# Antibody substitutions against a pyridoxine/pyridoxamine 5'-phosphate oxidase

The starting design is an antibody Fv set against pyridoxine/pyridoxamine 5'-phosphate oxidase from Micrococcales. Every structure and outcome here is computed, and none is measured in an assay. Numbering runs sequentially along each chain.

Target: MTLDPQDRAAIAAHVREEGRGIVATVTPDGEPEAALVGITALDDGTLIFNVVPWARKLANIEANGRAAVVVGTTARVSVQFEGAATITEGDEAEHFAAEFERLMPGSKSRYEGYEVVVVRPEWLRVYDVSHRPPLVVEAAW

Starting design: VH: EVQLQQSGAELVRPGASVKLSCTASGFTITRVSMHWVKQRPEQGLEWIGRIDAKYGDTEYDPSFQGKATITADTSSNTAYLELSSLTSEDTAVYYCTRARRRGIAGFDYWGQGTSVTVSS VL: DIQMTQSPASLSASVGETVTITCRASGNIEHWFAWYQQKQGKSPQLLVYNANELEDGVPSRFSGSGSGTQYSLKINSLQPEDFGSYYCQHLLYDAPRTFGGGTKLEVK

Here is the predicted structure of the unmutated complex.
């Protein structure tokens, strides 16, 4: 019933089902910032989203290479991710853009100028409120 | 280094068609959007349209619908602009240019231009 | 579709002066906007992308500003090589990427 955080493909399927998440980043001065994004995941757990090149979250990722992500904010099961964030370039960007477009048809990642960001989680927490008390399980990846 | 090499000048009669070429070096056209721009004598720049050779998408300014056809040949790394039913209004320099898919809103490299003269 | 209104159409200035060229968009284009320079007989060249970022090799005396519907290109301390024509352009996705009418910058 509860998502197994060691099952990367099951976690990724949950991210794809939710389709949106909150990405949190930190400014160079240590201030937290968060924004809602369209987000998907590959079966290895890699998270993908796109963003305009003038977005504040891009400057934050450029400065420190870190992000946190929450998906399922209105679902009975939410997943928290923490890990490395990369602004992709060259062949890597085109690969992840193609995967995003395959998984989320009509994506803006085909538009000229958009950036493609990946988050590679190092830690996650599954929080399942369908139980009393809620079930909480964590994993390191 | 990035270069866009365009085909040579064209002198054509009204009613004919012409096909202009733009060969890229230093990058692969499937990694960018290729655009075409018209400049008539003593006039400004007019956007004609674009092709994304990776996805096969084309887009045209409404004023060039039915006039212009943009294609690409990925094996020769070349984009093409075909102009049909030529009139004196088509006399212009035609530029090819690119837009990177990532990070930049702007046309960062331009070809040298191809002069098309339509005269009877 | 979005129209770009560029002004002035022509401008005379001396070396060492500071000039400003403006563009107004008929609809919101955020930072989907660029400036180009075209010298007589040459192809256009990108000066500013994303409304306010200088292309590599462009001198710091050039600066772009604005967002939404109002944009400016400022050239501090004009040099002889800065004379020529300037064009703005919007690059909003899914719309014709229209140019402004141009500004001819002439000496004196």
């Amino acid at each position: 019933m509860t998502l197994d955080p060691q099952d990367r493909a099951a976690i990724a399927a949950h991210v794809r089902e939710e389709g949106r998440g909150i990405v949190a980043t930190v400014t160079p001065d240590g201030e937290p910032e968060a924004a809602l994004v369209g987000i998907t995941a590959l079966d290895d757990g890699t998270l993908i989203f796109n963003v305009v090149p003038w977005a504040r979250k891009l400057a934050n990722i450029e400065a420190n290479g870190r992000a946190a992500v929450v998906v399922g904010t209105t679902a009975r099961v939410s997943v928290q991710f923490e890990g490395a964030a990369t602004i992709t370039e060259g062949d890597e960007a085109e690969h992840f853009a193609a995967e995003f477009e395959r998984l989320m048809p009509g994506s803006k990642s085909r538009y000229e100028g958009y950036e493609v960001v990946v988050v590679r989680p190092e830690w996650l927490r599954v929080y399942d409120v369908s139980h009393r008390p809620p079930l909480v399980v964590e994993a390191a990846w | 280094e990035v270069q866009l090499q365009q085909s040579g000048a064209e002198l054509v009669r009204p009613g004919a068609s012409v096909k202009l070429s733009c060969t890229a070096s230093g990058f692969t056209i499937t990694r960018v959007s290729m655009h075409w721009v018209k400049q008539r004598p003593e006039q400004g720049l007019e956007w004609i349209g674009r092709i994304d050779a990776k996805y096969g998408d084309t887009e045209y300014d409404p004023s060039f619908q039915g006039k212009a056809t943009i294609t690409a040949d990925t094996s020769s790394n070349t984009a093409y602009l075909e102009l049909s039913s030529l009139t004196s209004e088509d006399t212009a320099v035609y530029y090819c240019t690119r837009a990177r898919r990532r990070g930049i809103a702007g046309f960062d490299y331009w070809g040298q231009g191809t002069s098309v003269t339509v005269s009877s | 579709d979005i129209q770009m209104t560029q002004s002035p159409a022509s401008l005379s200035a001396s070396v060492g002066e500071t000039v400003t060229i403006t563009c107004r968009a008929s609809g919101n284009i955020e930072h989907w906007f660029a400036w180009y320079q075209q010298k007589q007989g040459k192809s256009p060249q990108l000066l500013v992308y994303n409304a306010n970022e200088l292309e590599d090799g462009v001198p710091s005396r050039f600066s772009g500003s604005g967002s939404g519907t109002q944009y400016s290109l400022k050239i501090n301390s004009l040099q002889p090589e800065d004379f020529g024509s300037y064009y703005c352009q919007h690059l909003l996705y899914d719309a014709p990427r229209t140019f402004g009418g141009g500004t001819k910058l002439e000496v004196k």

The Fv sits over the target loop from Tyr111 to Tyr114, with residues from both chains surrounding Glu112. The heavy chain also reaches the target's Asp91, Glu94 and Arg110, while the light chain lies against its Trp54. Each variant is compared with the parent, the best design so far.

## The target's Gly113 and Trp54

What happens to binding in the heavy G103Y variant?

Prediction: It likely falls sharply. Heavy Gly103 in CDR-H3 makes a backbone-to-backbone hydrogen bond with target Gly113, and with tyrosine the model cannot place the antibody reliably. So close an approach probably leaves no room for a ring.

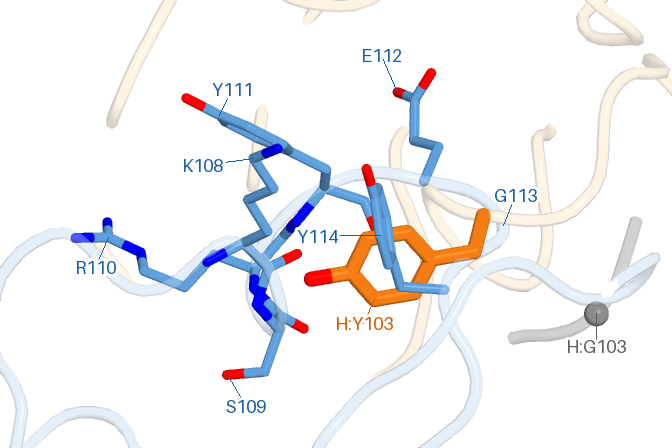
Heavy G103Y laid onto the parent's pose near target Lys108 to Tyr114, with the old side chain gray, the new one orange and target residues blue. Dashes in these pictures mark polar contacts in a single prediction; the text goes by what most predictions agree on, which may be fewer bonds.

Should light H31G be considered a gain-of-binding variant?

Prediction: No, it loses a great deal of binding. Light His31 in CDR-L1 rests against target Trp54, and the glycine variant finds no dependable pose. Removing the ring may both uncover the tryptophan and loosen the antibody loop.

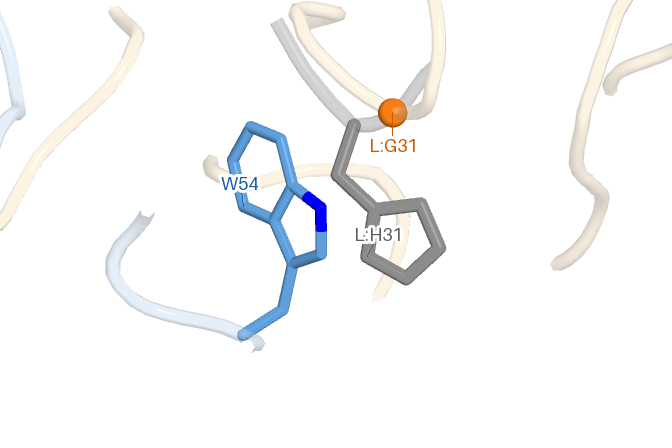
Light H31G beside target Trp54.

## CDR-H2 and CDR-H3

What's the likely effect of heavy D57E?

Prediction: Likely no real change. Aspartate and the longer glutamate both form a salt bridge from CDR-H2 to target Arg110, whose flexible side chain can presumably accommodate either. The parent stays.

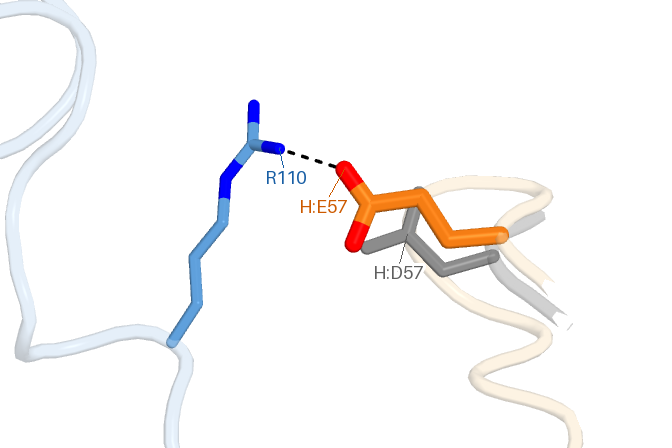
Heavy D57E beside target Arg110.

Compared with the parent, does heavy R100N improve binding?

Prediction: No, binding declines steeply. Heavy Arg100 only grazes target Glu112 and Gly113, yet asparagine leaves the complex without a convincing pose. These contacts do not explain the loss, though the arginine may help shape CDR-H3.

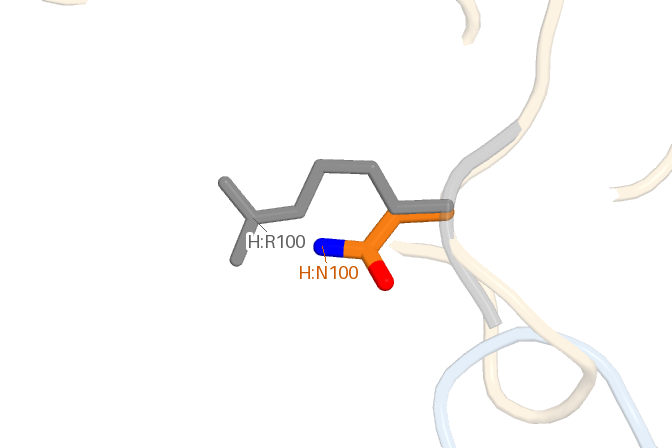
Heavy R100N laid onto the parent's pose, with no target residue near enough to draw.

## Around the target's Trp54

For binding, is heavy A105V an upgrade or a downgrade?

Prediction: An upgrade. Heavy Ala105 in CDR-H3 has no consistent target contact, whereas valine reaches Trp54. Its extra methyl groups plausibly bury more of the indole ring. The gain comes even though heavy Arg50 loses its salt bridge to target Glu112 and light Trp32 loses contact with Glu112 and Gly113. This variant becomes the parent.

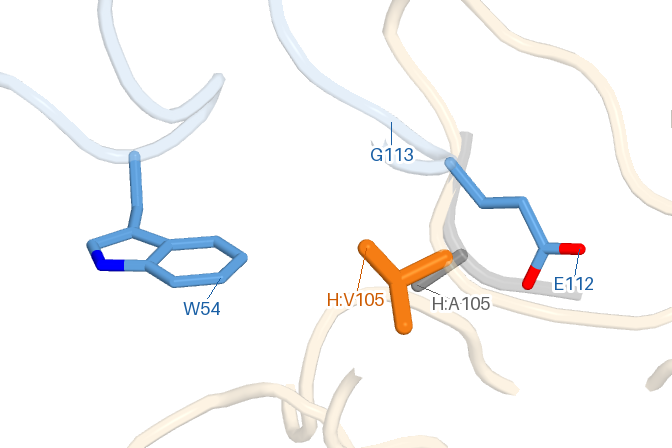
Heavy A105V with target Trp54, Glu112 and Gly113.

What does light H31G do to binding with heavy Val105 in place?

Prediction: It weakens binding. This time a pose holds, but glycine hardly reaches target Trp54. New contacts from light Tyr93 to target Lys108 and Tyr114 do not compensate. Losses in both backgrounds suggest that the histidine's packing matters.

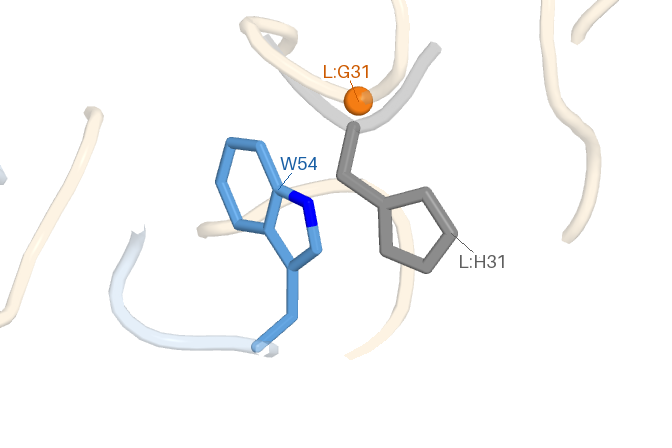
Light H31G next to target Trp54.

## The target's Glu94 helix

What happens to binding in the heavy R102Y variant?

Prediction: It likely goes down. Heavy Arg102 forms a salt bridge with target Glu94, hydrogen-bonds to the backbone of Ser109 and Tyr114, and lies against Val116. Tyrosine touches Ala93, Ala97 and Val116 but makes none of those polar links. Gains elsewhere, including a salt bridge from light Asp94 to target Lys108, fall short.

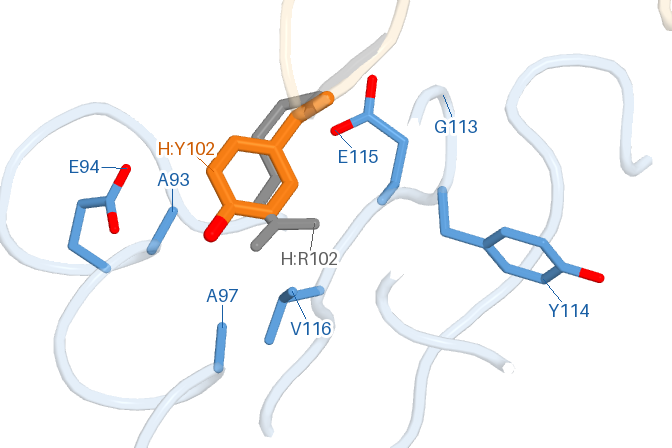
Heavy R102Y among target Ala93, Glu94, Ala97 and Gly113 to Val116.

Should heavy R102W be considered a gain-of-binding variant?

Prediction: No, it loses binding. Tryptophan settles against target Ala93 and Glu94 without arginine's polar bonds, and heavy Lys54 pairs with Glu94 instead. Both aromatic results suggest that this site needs arginine's charge and hydrogen-bond donors more than bulk.

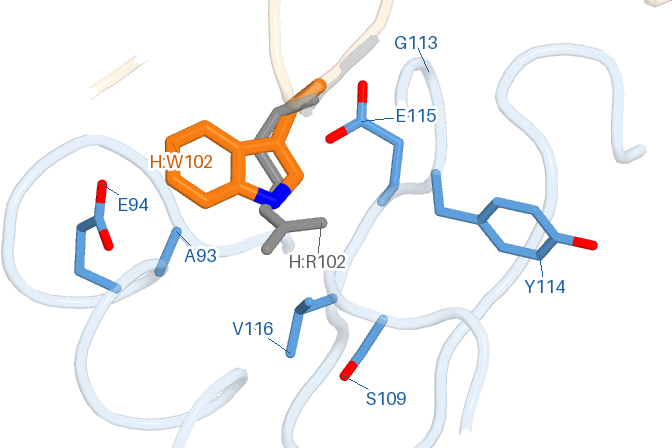
Heavy R102W among target Ala93, Glu94, Ser109 and Gly113 to Val116.

## Opposite the target's Arg110

What's the likely effect of heavy D57R?

Prediction: Likely a loss in binding. The salt bridge to target Arg110 gives way to two positive charges side by side, which probably repel.

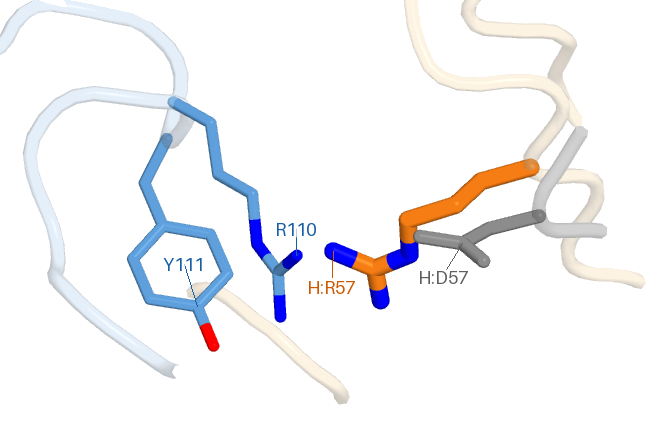
Heavy D57R near target Arg110 and Tyr111.

Does heavy D57V bind better than the parent?

Prediction: No, binding is on a par. Valine gives up the salt bridge and only brushes target Arg110, while heavy Arg50 regains its bridge to target Glu112. With glutamate and valine both tolerated, avoiding positive charge here seems more important than supplying an acid. The parent keeps Asp57.

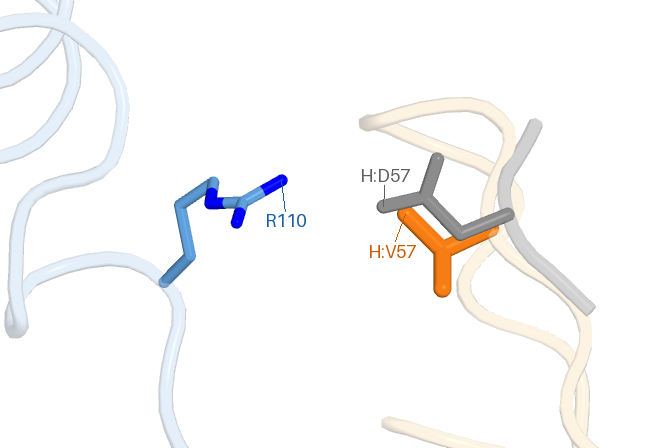
Heavy D57V beside target Arg110.

## The target's Trp54 and Glu112

For binding, is light N50Q an upgrade or a downgrade?

Prediction: A large downgrade. Light Asn50 in CDR-L2 sits against target Trp54. Glutamine touches both Trp54 and Pro53, but heavy Arg102 loses contact with target Val116. The longer side chain may nudge the whole Fv out of position, although the contacts alone leave the size of the drop unexplained.

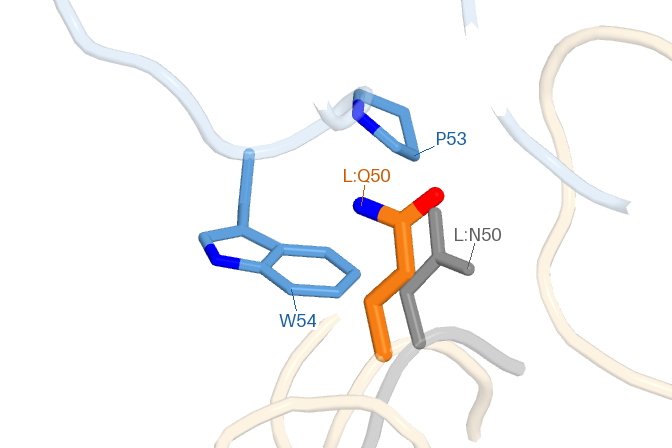
Light N50Q with target Pro53 and Trp54.

What does heavy S33T do to binding?

Prediction: It strengthens binding. Serine and threonine at this CDR-H1 position both hydrogen-bond to target Glu112 and rest against it. Heavy Arg50 recovers its salt bridge to Glu112, while heavy Arg100 loses a backbone hydrogen bond to target Gly113. That bridge also returns in heavy D57V with no net gain, so threonine's methyl group may contribute by steadying the hydroxyl. This variant becomes the parent, carrying heavy A105V+S33T.

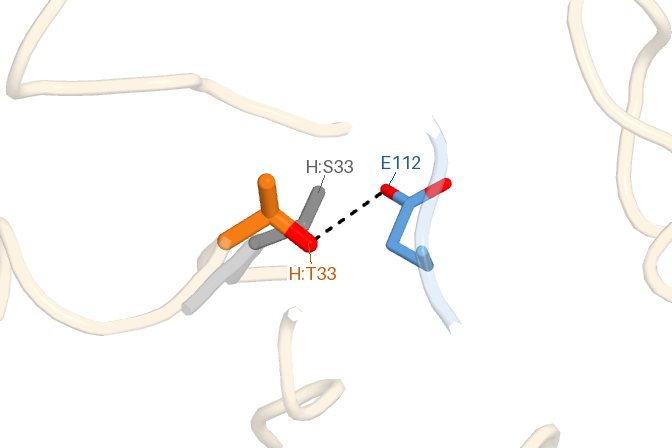
Heavy S33T beside target Glu112.

What happens to binding in the light W32R variant?

Prediction: It likely goes down. Light Trp32 in CDR-L1 spans target Val52, Trp54 and Tyr114. Arginine keeps only Trp54 of these and adds a hydrogen bond to the backbone of target Glu112, while heavy Arg50 loses its salt bridge. This largely nonpolar patch appears to prefer a broad ring.

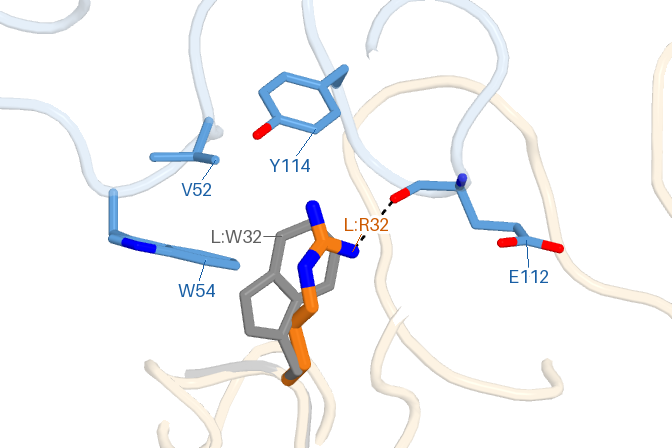
Light W32R with target Val52, Trp54, Glu112 and Tyr114.

## The flanks at the target's Glu101 and Tyr111

Should heavy Y55E be considered a gain-of-binding variant?

Prediction: No, it loses binding. Heavy Tyr55 in CDR-H2 lies against target Arg110. Glutamate gives up that contact and lands near target Glu101, where like charges probably repel.

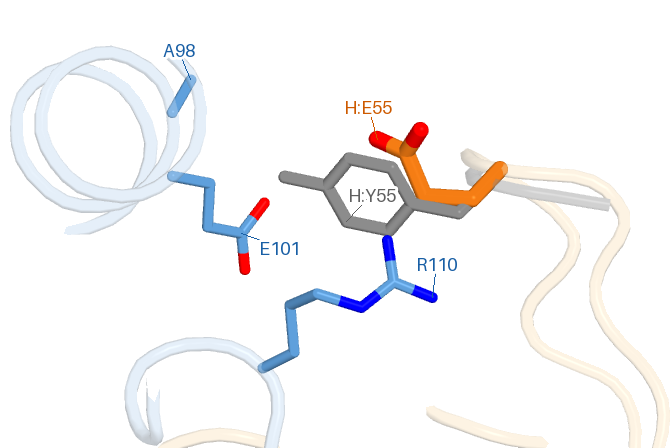
Heavy Y55E near target Ala98, Glu101 and Arg110.

What's the likely effect of light Y93F?

Prediction: Likely no real change. Either ring at this CDR-L3 position rests on target Tyr111, so the hydroxyl seems dispensable. The parent keeps tyrosine.

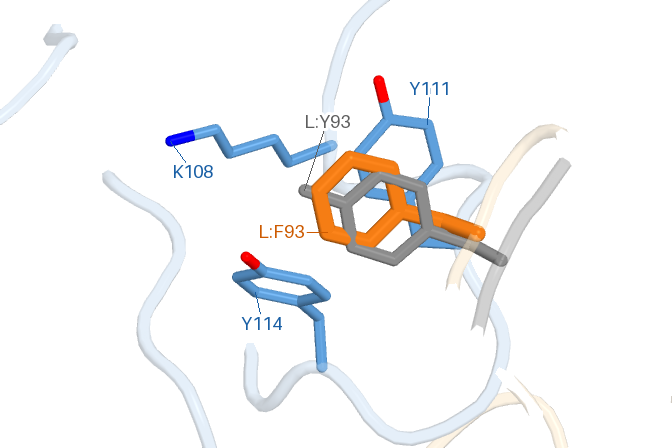
Light Y93F with target Lys108, Tyr111 and Tyr114.

Compared with the parent, does heavy Y55R improve binding?

Prediction: No, binding is on a par. Arginine keeps contact with target Arg110 and adds a salt bridge to Glu101, but also brings its charge close to that of Arg110. Attraction and repulsion may roughly cancel, and the substitution is not kept.

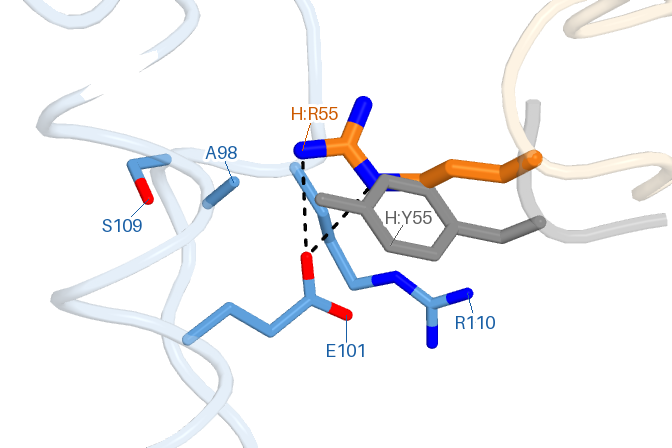
Heavy Y55R with target Ala98, Glu101, Ser109 and Arg110.

## What this target wants from a binder

The best design is heavy A105V+S33T. It is predicted to bind far better than the starting design, with moderate confidence in the modelled interface.

Final design: VH: EVQLQQSGAELVRPGASVKLSCTASGFTITRVTMHWVKQRPEQGLEWIGRIDAKYGDTEYDPSFQGKATITADTSSNTAYLELSSLTSEDTAVYYCTRARRRGIVGFDYWGQGTSVTVSS VL: DIQMTQSPASLSASVGETVTITCRASGNIEHWFAWYQQKQGKSPQLLVYNANELEDGVPSRFSGSGSGTQYSLKINSLQPEDFGSYYCQHLLYDAPRTFGGGTKLEVK

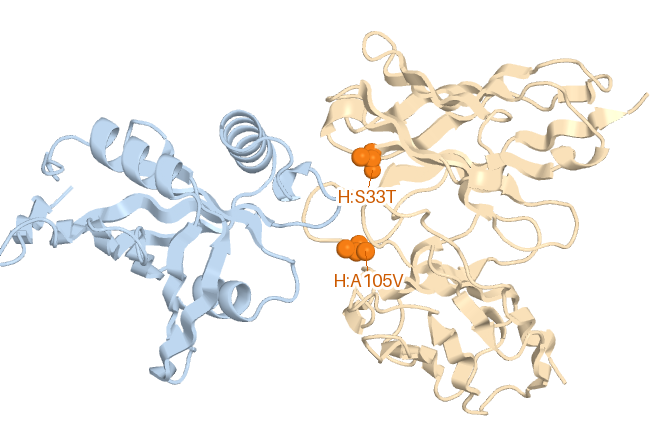
The final complex, with the target pale blue, the binder pale orange and the side chains that differ from the start as orange spheres.

The predictions favor close packing around target Trp54: valine at heavy 105, histidine at light 31, tryptophan at light 32 and the short asparagine at light 50. At target Glu112, they favor threonine at heavy 33, alongside salt bridges from heavy Arg50 and light Arg97. In CDR-H3, they favor glycine at 103 against the target backbone, arginine at 102 for target Glu94 and nearby backbone groups, and arginine at 100 despite its sparse contacts.

The flanks allow more choice: aspartate, glutamate or valine at heavy 57, tyrosine or arginine at heavy 55, and tyrosine or phenylalanine at light 93. The predictions argue against aromatic rings at heavy 102 or 103, glycine at light 31, arginine at light 32, a longer amide at light 50, and unbalanced like charges facing target Arg110 or Glu101.